The target is a bacterial ferritin Dps family protein.

Target sequence: MKHIDLLQKYLANLSVLNIKLHNIHWNVVGNQFMEVHKFTEEIYDQLFENFDEVAELLKTKKVTPLSTMAEYLEIATIDEIKAKDFLVKESLEIIKMDLESMKELATEIRNTADEEGDFETVAMFEDYVADLSKNIWFVEAMLQ

Starting antibody Fv, numbered sequentially along each chain: VH: QITLKESGPTLVKPTQTLTLTCTVSGFDGPILTLHWIRQPPGKALEWLGVILYNTLVEYNAAFMSRLTITKDNSKNQVVLTMNNMDPVDTATYYCARRTPAIPALIYWGQGTLVTVSS VL: DIQMTQSPSSLSASVGDRVTITCKASQDIKDHLAWYQQKPGKAPKLLIYDADTRYTGVPDRFSGSGYGTDFTFTISSLQPEDIATYFCQQSRQYPWTFGQGTKLEIK

Predicted structure:
């Protein structure tokens, strides 16, 4: 089923984004360092909870979640970034782009699951879309 | 280690459906991603599409109305199907693959020339 | 789709010359650019990925640079075995797209 395969892609993206947000958390520099440092931590903590929830959702559907870094890297669509000093504005633009990509995929999962009558996936991903929307609003406000 | 081989017909008549198979060997595990690329004689490479995972595919929009990429895990094979072939589709067809760490096509099949003519 | 434009389309140079090929992307691709070598009748061979990183086993006379939209590929001292067509390719987004190629010949 297509939405099950999309769950695996979302899981892979969560794993890559976890490391990427830590990279920014550690390496951001400049005015507003503390705001970005705290904001990235809030996001990666939330998304790490989502990581476990999505894998367990797959298990409730009798599907083995992809479970290795090699598998995650091969299918993820969130790009890794190399460590460097990131300026605050640069960091926020990266975060915004990735959250928008995650929201787009979460919305696709929600809609595909609805077509297939998988209402527990619908409920979970409606919450994820709401959370991502809130985080995107915060990033946009910080970019002004 | 990893080898890719394209197989299928080398001559197809206009309007017929082309089916090409890429067989992956030297790989320990299921095929996750595999790309199809073609090269018309003397012309640039054209990316056709990729199978990302199981049923997840991305197609080049220029071909997507007549292109299907599927995977057969029992045979470690990826199948390209292209409907309504035309003489302009004459090209060498390649399957190719990246590694997890490198976002570039590292492993290429030898390619197969498909000629579309009456 | 992201268009990749190479310059020049063909190039003739002598053994030992420094050769430079450029590639321009129609939009920002960051460092998501690869360079390939293709000899007649053969599949492309990866030389450079991430704009500036040599693939394993590639001689150090081959190099790349650039970020964003403008990229350069250089052969520091041309060798006879470097006769080939060279392609850039972006991997920033699907569809992956290739430059039209640069045919390199020895004088």
């Amino acid at each position: 089923m297509k939405h099950i395969d999309l769950l695996q892609k979302y899981l892979a993206n969560l794993s890559v984004l976890n490391i990427k947000l830590h990279n920014i958390h550690w390496n951001v520099v400049g005015n507003q360092f503390m705001e970005v440092h705290k904001f990235t931590e809030e996001i990666y903590d939330q998304l790490f909870e989502n990581f476990d929830e999505v894998a367990e959702l797959l298990k409730t559907k009798k599907v083995t979640p992809l479970s290795t870094m090699a598998e995650y890297l091969e299918i993820a669509t969130i790009d890794e970034i190399k460590a460097k000093d990131f300026l605050v504005k640069e960091s926020l633009e990266i975060i915004k782009m990735d959250l928008e990509s995650m929201k787009e995929l979460a919305t696709e999962i929600r809609n595909t699951a609805d077509e297939e009558g998988d209402f527990e996936t619908v409920a979970m991903f409606e919450d994820y879309v709401a959370d991502l929307s809130k985080n995107i609003w915060f990033v946009e406000a910080m970019l002004q | 280690q990893i080898t890719l081989k394209e197989s299928g017909p080398t001559l197809v008549k206009p309007t017929q459906t082309l089916t090409l198979t890429c067989t992956v060997s030297g790989f320990d595990g299921p095929i996750l991603t595999l790309h199809w690329i073609r090269q018309p004689p003397g012309k640039a490479l054209e990316w056709l599409g990729v199978i990302l995972y199981n049923t997840l595919v991305e197609y080049n929009a220029a071909f997507m109305s007549r292109l299907t990429i599927t995977k057969d895990n029992s045979k470690n094979q990826v199948v390209l199907t292209m409907n309504n072939m035309d003489p302009v589709d004459t090209a060498t067809y390649y399957c190719a693959r990246r590694t997890p760490a490198i976002p570039a096509l590292i492993y290429w099949g030898q390619g197969t020339l498909v000629t579309v003519s009456s | 789709d992201i268009q990749m434009t190479q310059s020049p389309s063909s190039l003739s140079a002598s053994v030992g010359d420094r050769v430079t090929i450029t590639c321009k992307a129609s939009q920002d691709i960051k460092d998501h650019l690869a360079w390939y070598q293709q000899k007649p009748g053969k599949a492309p061979k990866l030389l450079i990925y991430d704009a500036d990183t040599r693939y394993t086993g590639v001689p150090d006379r081959f190099s790349g640079s650039g970020y964003g939209t403008d990229f350069t590929f250089t052969i520091s001292s041309l060798q006879p075995e470097d006769i080939a067509t060279y392609f850039c390719q972006q991997s920033r987004q699907y569809p992956w797209t290739f430059g039209q190629g640069t045919k390199l010949e020895i004088k």

All structures and binding outcomes here are predicted by computation, not measured.

The first design puts glycine in place of heavy-chain Pro100, a CDR-H3 residue that rests against target Ala70. Carrying this glycine, the binder is predicted to bind better than the starting Fv, and it becomes the current lead. Gly100 only grazes target Ala70, Leu73 and Glu74, but its neighbours engage: heavy-chain Arg98 meets target Glu74, and heavy-chain Ala101 meets target Leu73. Heavy-chain Tyr53 and Leu56 lose touch with target Leu66 and Lys9, respectively. Removing the rigid proline ring probably lets the loop settle along the target helix.

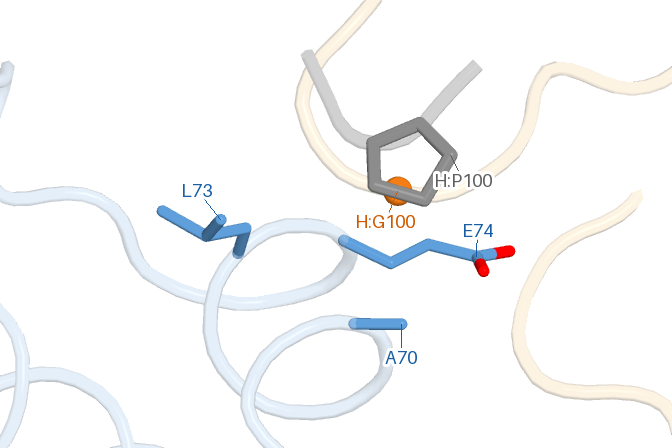
Glycine in place of heavy-chain Pro100, near target Ala70, Leu73 and Glu74, with the old residue gray, the new one orange and the target's residues blue. Only one of the repeated predictions is pictured each time, with dashes for its possible hydrogen bonds; the text goes by what most predictions agree on, which may be fewer bonds.

Next comes lysine in place of light-chain Arg92, which forms a salt bridge from CDR-L3 to target Asp79. The predicted grip on the target neither tightens nor loosens, so the current lead keeps arginine. Lysine makes the same bridge, suggesting that either positive group can pair with this acidic loop residue.

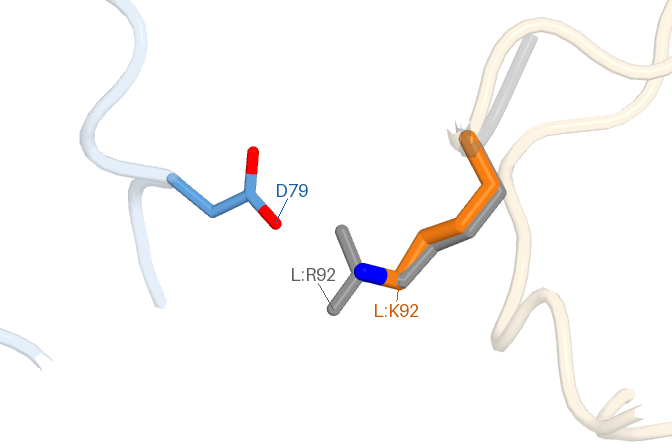
Lysine in place of light-chain Arg92, with target Asp79.

A paired design has phenylalanine in place of heavy-chain Tyr53 and arginine in place of heavy-chain Gly100. The tyrosine, in CDR-H2, lies against target Asp5 and Gln8 and hydrogen bonds to the latter, while the glycine skims the helix around target Leu73. According to the structural model, the pair decreases binding, and it is dropped. Phe53 gives up the hydrogen bond but adds contact with target Leu66 and Ile75. Arg100 lies across target Ala70, Glu71 and Glu74, making a salt bridge and a backbone hydrogen bond with Glu74, while heavy-chain Ala101 leaves target Leu73. The new interactions may not repay the lost ones, though neither substitution can be blamed alone.

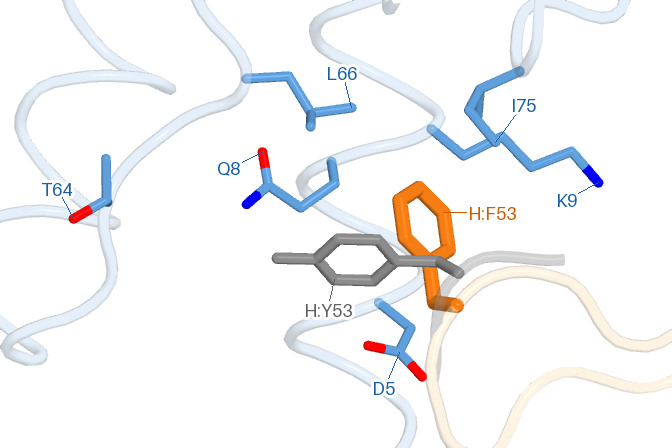
Phenylalanine in place of heavy-chain Tyr53, among target residues including Asp5, Gln8, Leu66 and Ile75.

In CDR-H1, isoleucine goes in place of heavy-chain Leu32, which contacts target Glu71, Glu74 and Ile75. The model suggests that this leaves affinity about where it was, and the current lead stands. Ile32 still touches both glutamates but no longer Ile75, and heavy-chain Tyr53 regains target Leu66. These small shifts in nonpolar packing plausibly cancel.

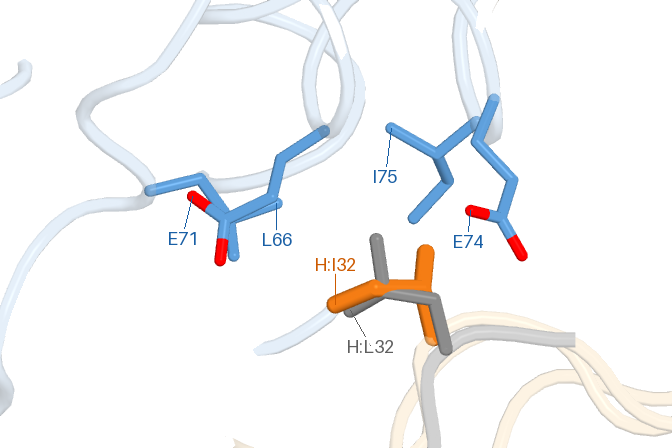
Isoleucine in place of heavy-chain Leu32, with target Leu66, Glu71, Glu74 and Ile75.

Threonine in place of heavy-chain Arg98 changes a CDR-H3 residue that leans on target Glu74. Carrying threonine, the binder is predicted to bind far worse than the current lead, so arginine stays. The variant cannot be placed reliably on the target, which leaves no new contacts to read. A short, neutral, branched side chain may lack the reach and charge that suit this acidic patch, or it may alter the loop's shape.

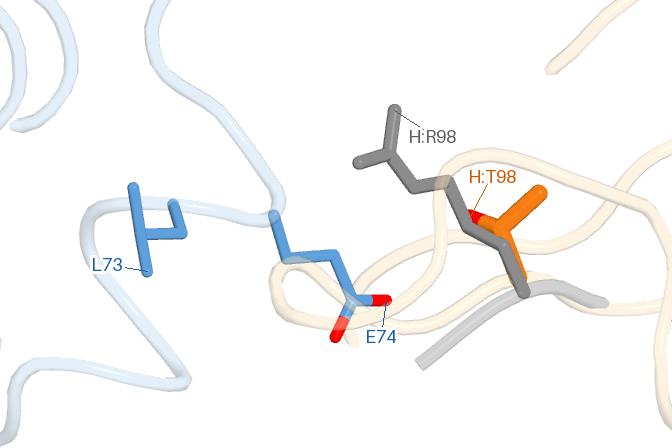
Threonine in place of heavy-chain Arg98, overlaid on the earlier design's pose beside target Leu73 and Glu74.

Further along CDR-H3, lysine goes in place of heavy-chain Pro103, which has no consistent contact with the target. The modelled grip of this variant tightens, and it becomes the current lead, carrying both Gly100 and Lys103. The lysine forms a salt bridge with target Asp79, and heavy-chain Arg98 gains a hydrogen bond to the backbone of target Leu73. The charge pair is a likely cause, although freeing the loop from proline may also help.

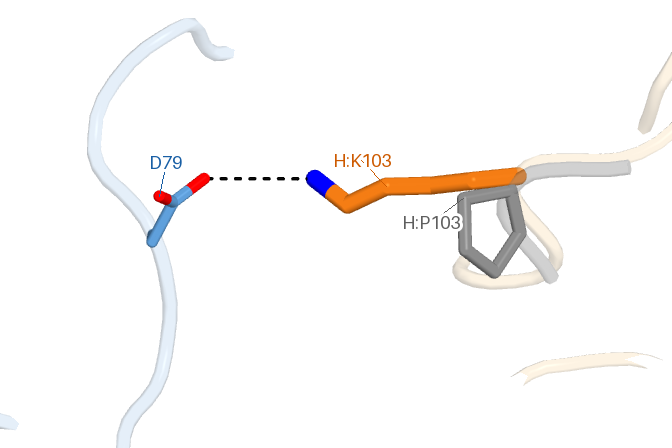
Lysine in place of heavy-chain Pro103, with target Asp79.

Arginine in place of heavy-chain Pro30 alters a CDR-H1 residue that also lacks a lasting target contact. According to the structural model, this sharply decreases binding, and the proline is kept. No trustworthy bound structure emerges, so contacts cannot explain the result. Pro30 may help shape the loop that presents heavy-chain Leu32 and Thr33 to target Glu74.

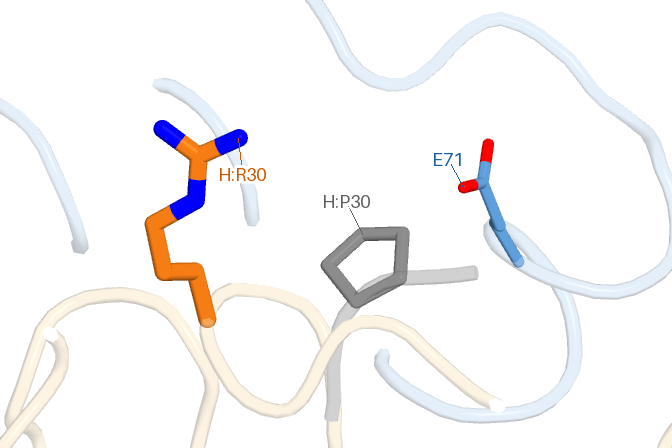
Arginine in place of heavy-chain Pro30, overlaid on the earlier design's pose beside target Glu71.

Another design combines methionine in place of heavy-chain Tyr53 with histidine in place of heavy-chain Gly100. In the current lead, the tyrosine touches target Asp5 and hydrogen bonds to target Gln8, and the glycine bonds backbone to backbone with target Glu74. The model suggests that the pair leaves affinity lower than before, and neither is carried forward. Met53 trades its predecessor's hydrogen bond for contact with target Ile75. His100 rests on target Ala70 without the backbone bond, and heavy-chain Ala101 parts from target Leu73. A displaced CDR-H3 is a plausible cause, but this design does not separate the two effects.

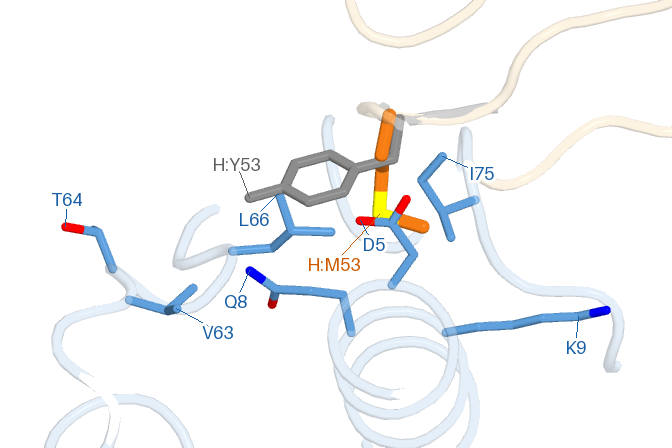
Methionine in place of heavy-chain Tyr53, among target residues including Asp5, Gln8, Leu66 and Ile75.

Alanine in place of light-chain Trp96 removes a large CDR-L3 side chain that does not regularly touch the target. Carrying alanine, the binder is expected to bind much like the current lead, which is retained. Ala96 also stays clear of the target. Backbone hydrogen bonds from heavy-chain Asn54 to target Asp5 and from heavy-chain Gly100 to target Glu74 disappear, so neither those bonds nor the tryptophan ring seems decisive here.

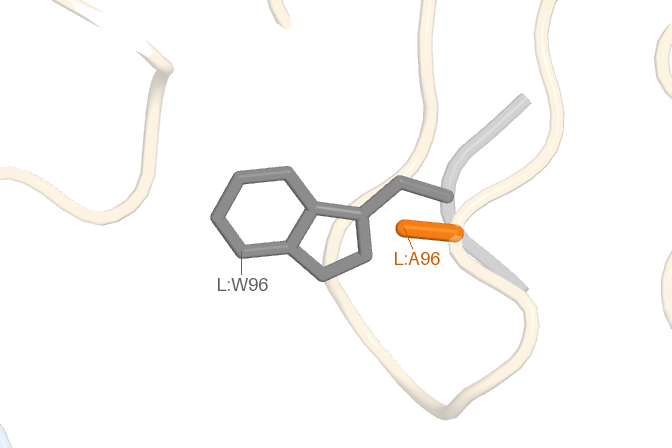
Alanine in place of light-chain Trp96, with no target residue near enough to draw.

Glutamine then goes in place of heavy-chain Thr55, a CDR-H2 residue that hydrogen bonds to target Asp5 through both backbone and side chain. The computed grip loosens, and threonine stays. Gln55 keeps only the backbone bond. Heavy-chain Asn54 also loses its backbone bond to that aspartate, and heavy-chain Leu32 and Leu56 come away from target Ile75 and Lys2, respectively. Threonine's short side chain probably holds a hydroxyl just where the carboxylate can use it, whereas glutamine overshoots.

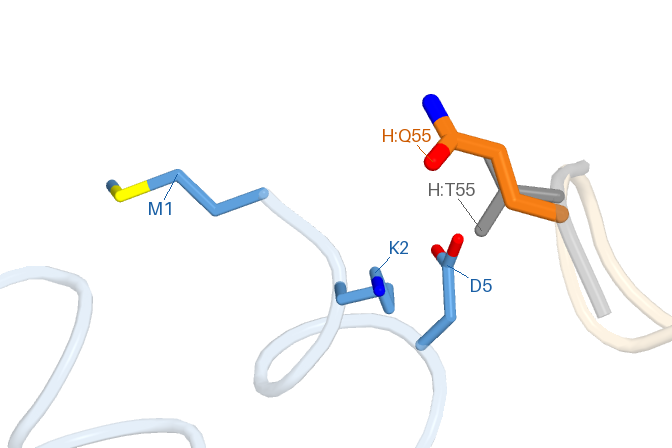
Glutamine in place of heavy-chain Thr55, with target Met1, Lys2 and Asp5.

The following design has lysine in place of heavy-chain Gly100 and tyrosine in place of heavy-chain Lys103. The old residues supply a backbone bond to target Glu74 and a salt bridge to target Asp79, respectively. According to the structural model, the combination greatly decreases binding, and it is set aside. Both interactions vanish: Lys100 sits against target Ala70, and Tyr103 merely brushes target Leu73 and Ala76. Heavy-chain Ala101 loses target Leu73, and the CDR-H2 contacts around target Asp5 rearrange. Disturbing the loop's fit while removing a charge pair probably compounds the cost.

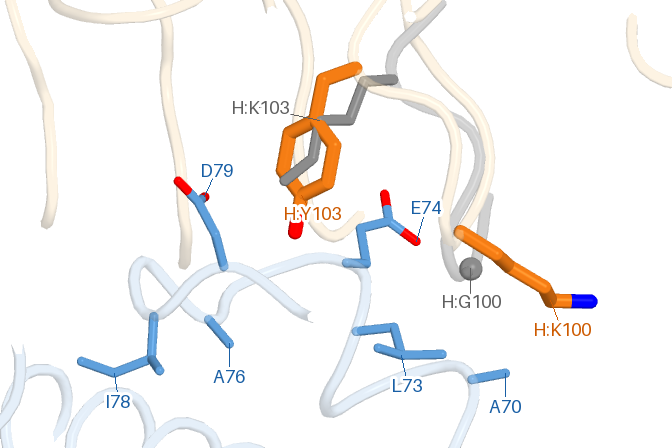
Lysine in place of heavy-chain Gly100 and tyrosine in place of heavy-chain Lys103, with target residues including Ala70, Leu73, Glu74 and Asp79.

Histidine in place of heavy-chain Gly100 now appears alone, again replacing the backbone partner of target Glu74. The model suggests that it leaves affinity lower than before, so glycine remains. His100 touches target Ala70 and Leu73 and has a backbone hydrogen bond to Glu74, but the backbone-to-backbone pairing is gone. Heavy-chain Thr33 and Asn54 lose backbone bonds to target Glu74 and Asp5, respectively. Heavy-chain Leu56 shifts from target Lys2 to Lys9, which also gains a salt bridge with heavy-chain Glu58. Bulk at position 100 seems to shift the binder's seating, and histidine could account for the earlier decline alongside methionine.

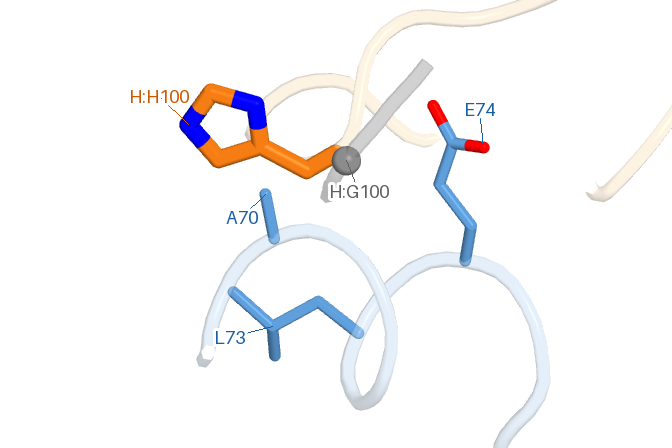
Histidine in place of heavy-chain Gly100, with target Ala70, Leu73 and Glu74.

Leucine in place of heavy-chain Tyr53 revisits the residue that lies on target Asp5 and Gln8 and hydrogen bonds to the glutamine. Carrying leucine, the binder is predicted to bind far better, and it becomes the current lead. Leu53 loses the hydrogen bond but keeps both contacts and reaches target Leu66 and Ile75, while heavy-chain Leu52 also meets that isoleucine. A compact hydrophobic side chain probably fits this partly nonpolar patch better than tyrosine does. Phenylalanine reaches the same residues and methionine most of them, but both come paired with a substitution at heavy-chain position 100, so their own merits are unknown.

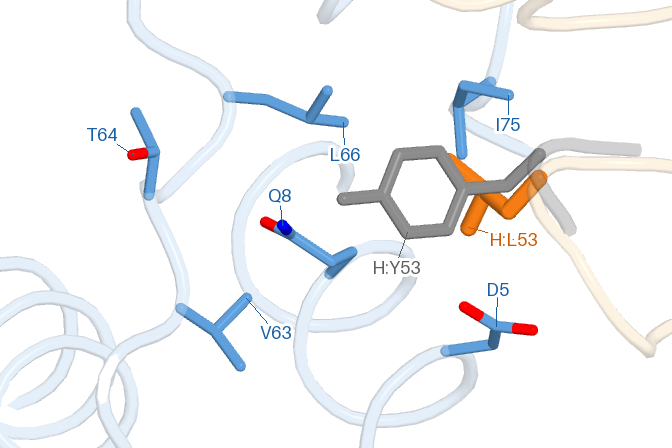
Leucine in place of heavy-chain Tyr53, among target residues including Asp5, Gln8, Leu66 and Ile75.

Lysine in place of light-chain Arg92 returns on this background, where the arginine still bridges to target Asp79. The predicted grip is essentially unchanged, and the current lead stands. This time the lysine only grazes the aspartate. The light-chain bridge appears dispensable, perhaps because heavy-chain Lys103 pairs with the same residue.

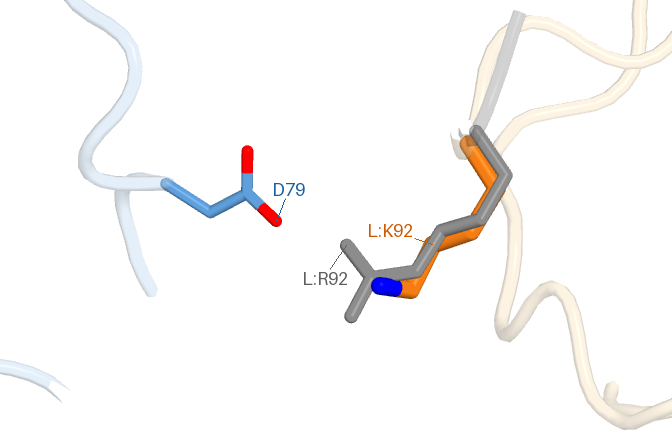
Lysine in place of light-chain Arg92, beside target Asp79.

The same lysine in place of light-chain Arg92, the partner of target Asp79, is next joined by isoleucine in place of heavy-chain Thr99, a CDR-H3 residue in faint contact with target Glu74. According to the structural model, the pair leaves binding largely unaffected, and neither is adopted. Ile99 remains at the fringe, Lys92 has no persistent target contact, and the backbone of heavy-chain Gly100 gains a hydrogen bond to target Glu74. The gain and loss may offset each other, or both may be minor.

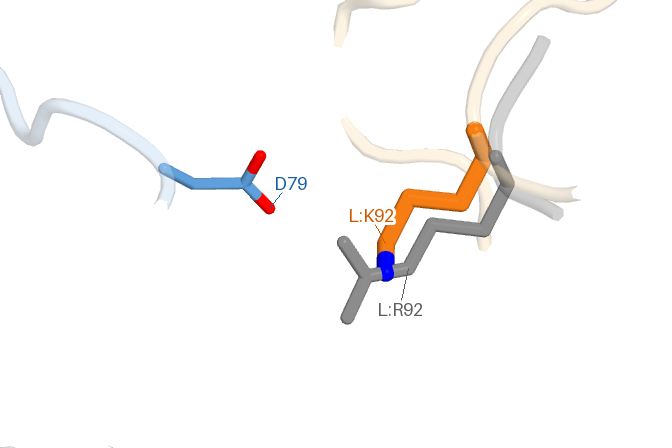
Lysine in place of light-chain Arg92, shown with target Asp79.

Another design places isoleucine in place of heavy-chain Leu52 and histidine in place of heavy-chain Thr99. The leucine, in CDR-H2, rests on target Ile75, and the threonine brushes target Glu74. The model suggests that the pair leaves affinity higher than before, and both enter the current lead. Ile52 only lightly touches target Asp5 and Ile75, as His99 does target Ala70 and Glu74. The backbone of heavy-chain Gly100 gains a hydrogen bond to target Glu74, but the preceding design has that bond without a net benefit. The contacts do not explain the gain, and neither substitution can take sole credit.

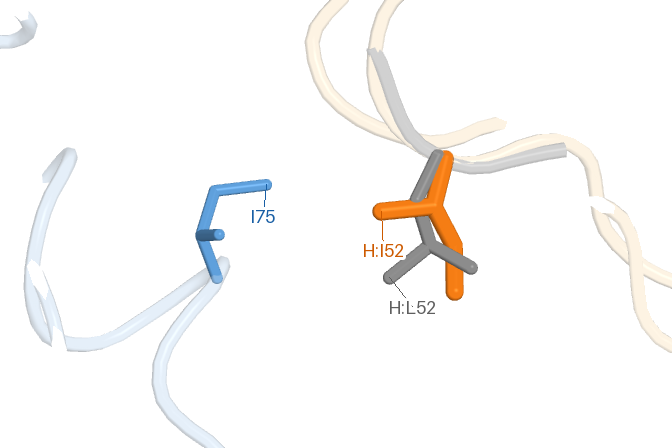
Isoleucine in place of heavy-chain Leu52, with target Ile75.

Serine in place of heavy-chain Asn54 changes a CDR-H2 residue whose backbone hydrogen bonds to target Asp5. Carrying serine, the binder is expected to bind like the current lead, so asparagine stays. Ser54 makes the same bond, presumably because either small polar residue leaves the main chain in position.

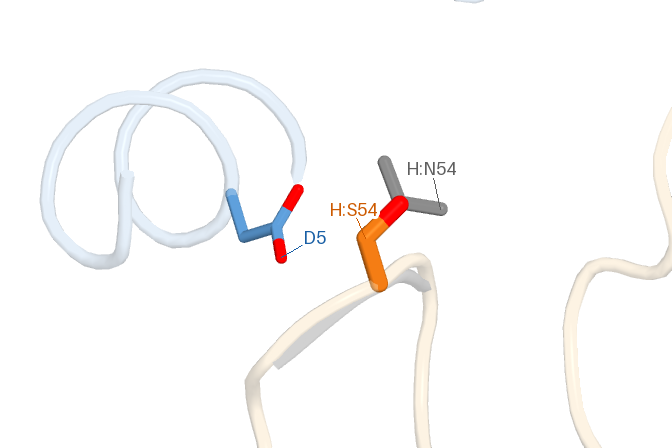
Serine in place of heavy-chain Asn54, with target Asp5.

The best design overall differs from the start by heavy-chain Ile52, Leu53, His99, Gly100 and Lys103. It is predicted to bind far better than the starting Fv, and its interface is modelled with confidence.

Its sequence: VH: QITLKESGPTLVKPTQTLTLTCTVSGFDGPILTLHWIRQPPGKALEWLGVIILNTLVEYNAAFMSRLTITKDNSKNQVVLTMNNMDPVDTATYYCARRHGAIKALIYWGQGTLVTVSS VL: DIQMTQSPSSLSASVGDRVTITCKASQDIKDHLAWYQQKPGKAPKLLIYDADTRYTGVPDRFSGSGYGTDFTFTISSLQPEDIATYFCQQSRQYPWTFGQGTKLEIK

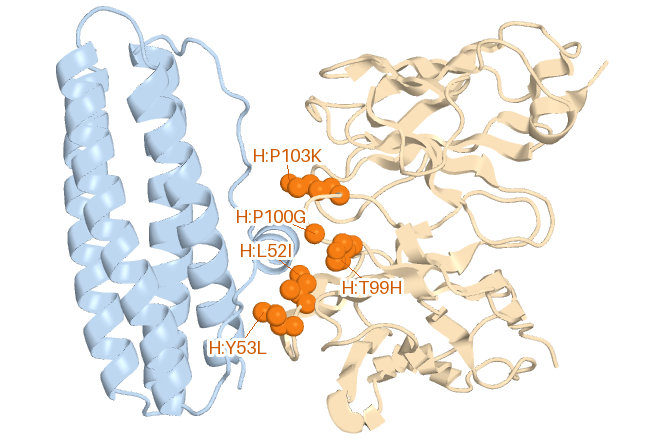
The whole final complex, with the target pale blue, the binder pale orange and the side chains that differ from the start as orange spheres.

Against this target, the predictions favor a binder whose heavy chain engages the acidic target residues Asp5, Glu74 and Asp79 and covers the nonpolar surface at Leu73 and Ile75. In CDR-H2, that means leucine at position 53 against target Gln8 and Ile75, and threonine at 55 to hydrogen bond with target Asp5, with heavy-chain Leu56 packed alongside. In CDR-H3, it means arginine at 98 against target Leu73 and Glu74, glycine at 100 so the loop can lie close, and lysine at 103 for target Asp79. In CDR-H1, leucine or isoleucine at 32 and the hydroxyl of heavy-chain Thr33 meet target Glu74. Heavy-chain Ile52 and His99 are supported only as a pair.

The predictions tolerate serine at heavy-chain 54, lysine at light-chain 92 and alanine at light-chain 96. In the heavy chain, they disfavor proline or bulky residues at 100, glutamine at 55, and especially threonine at 98 or arginine in place of Pro30, even though that proline makes no lasting contact with the target.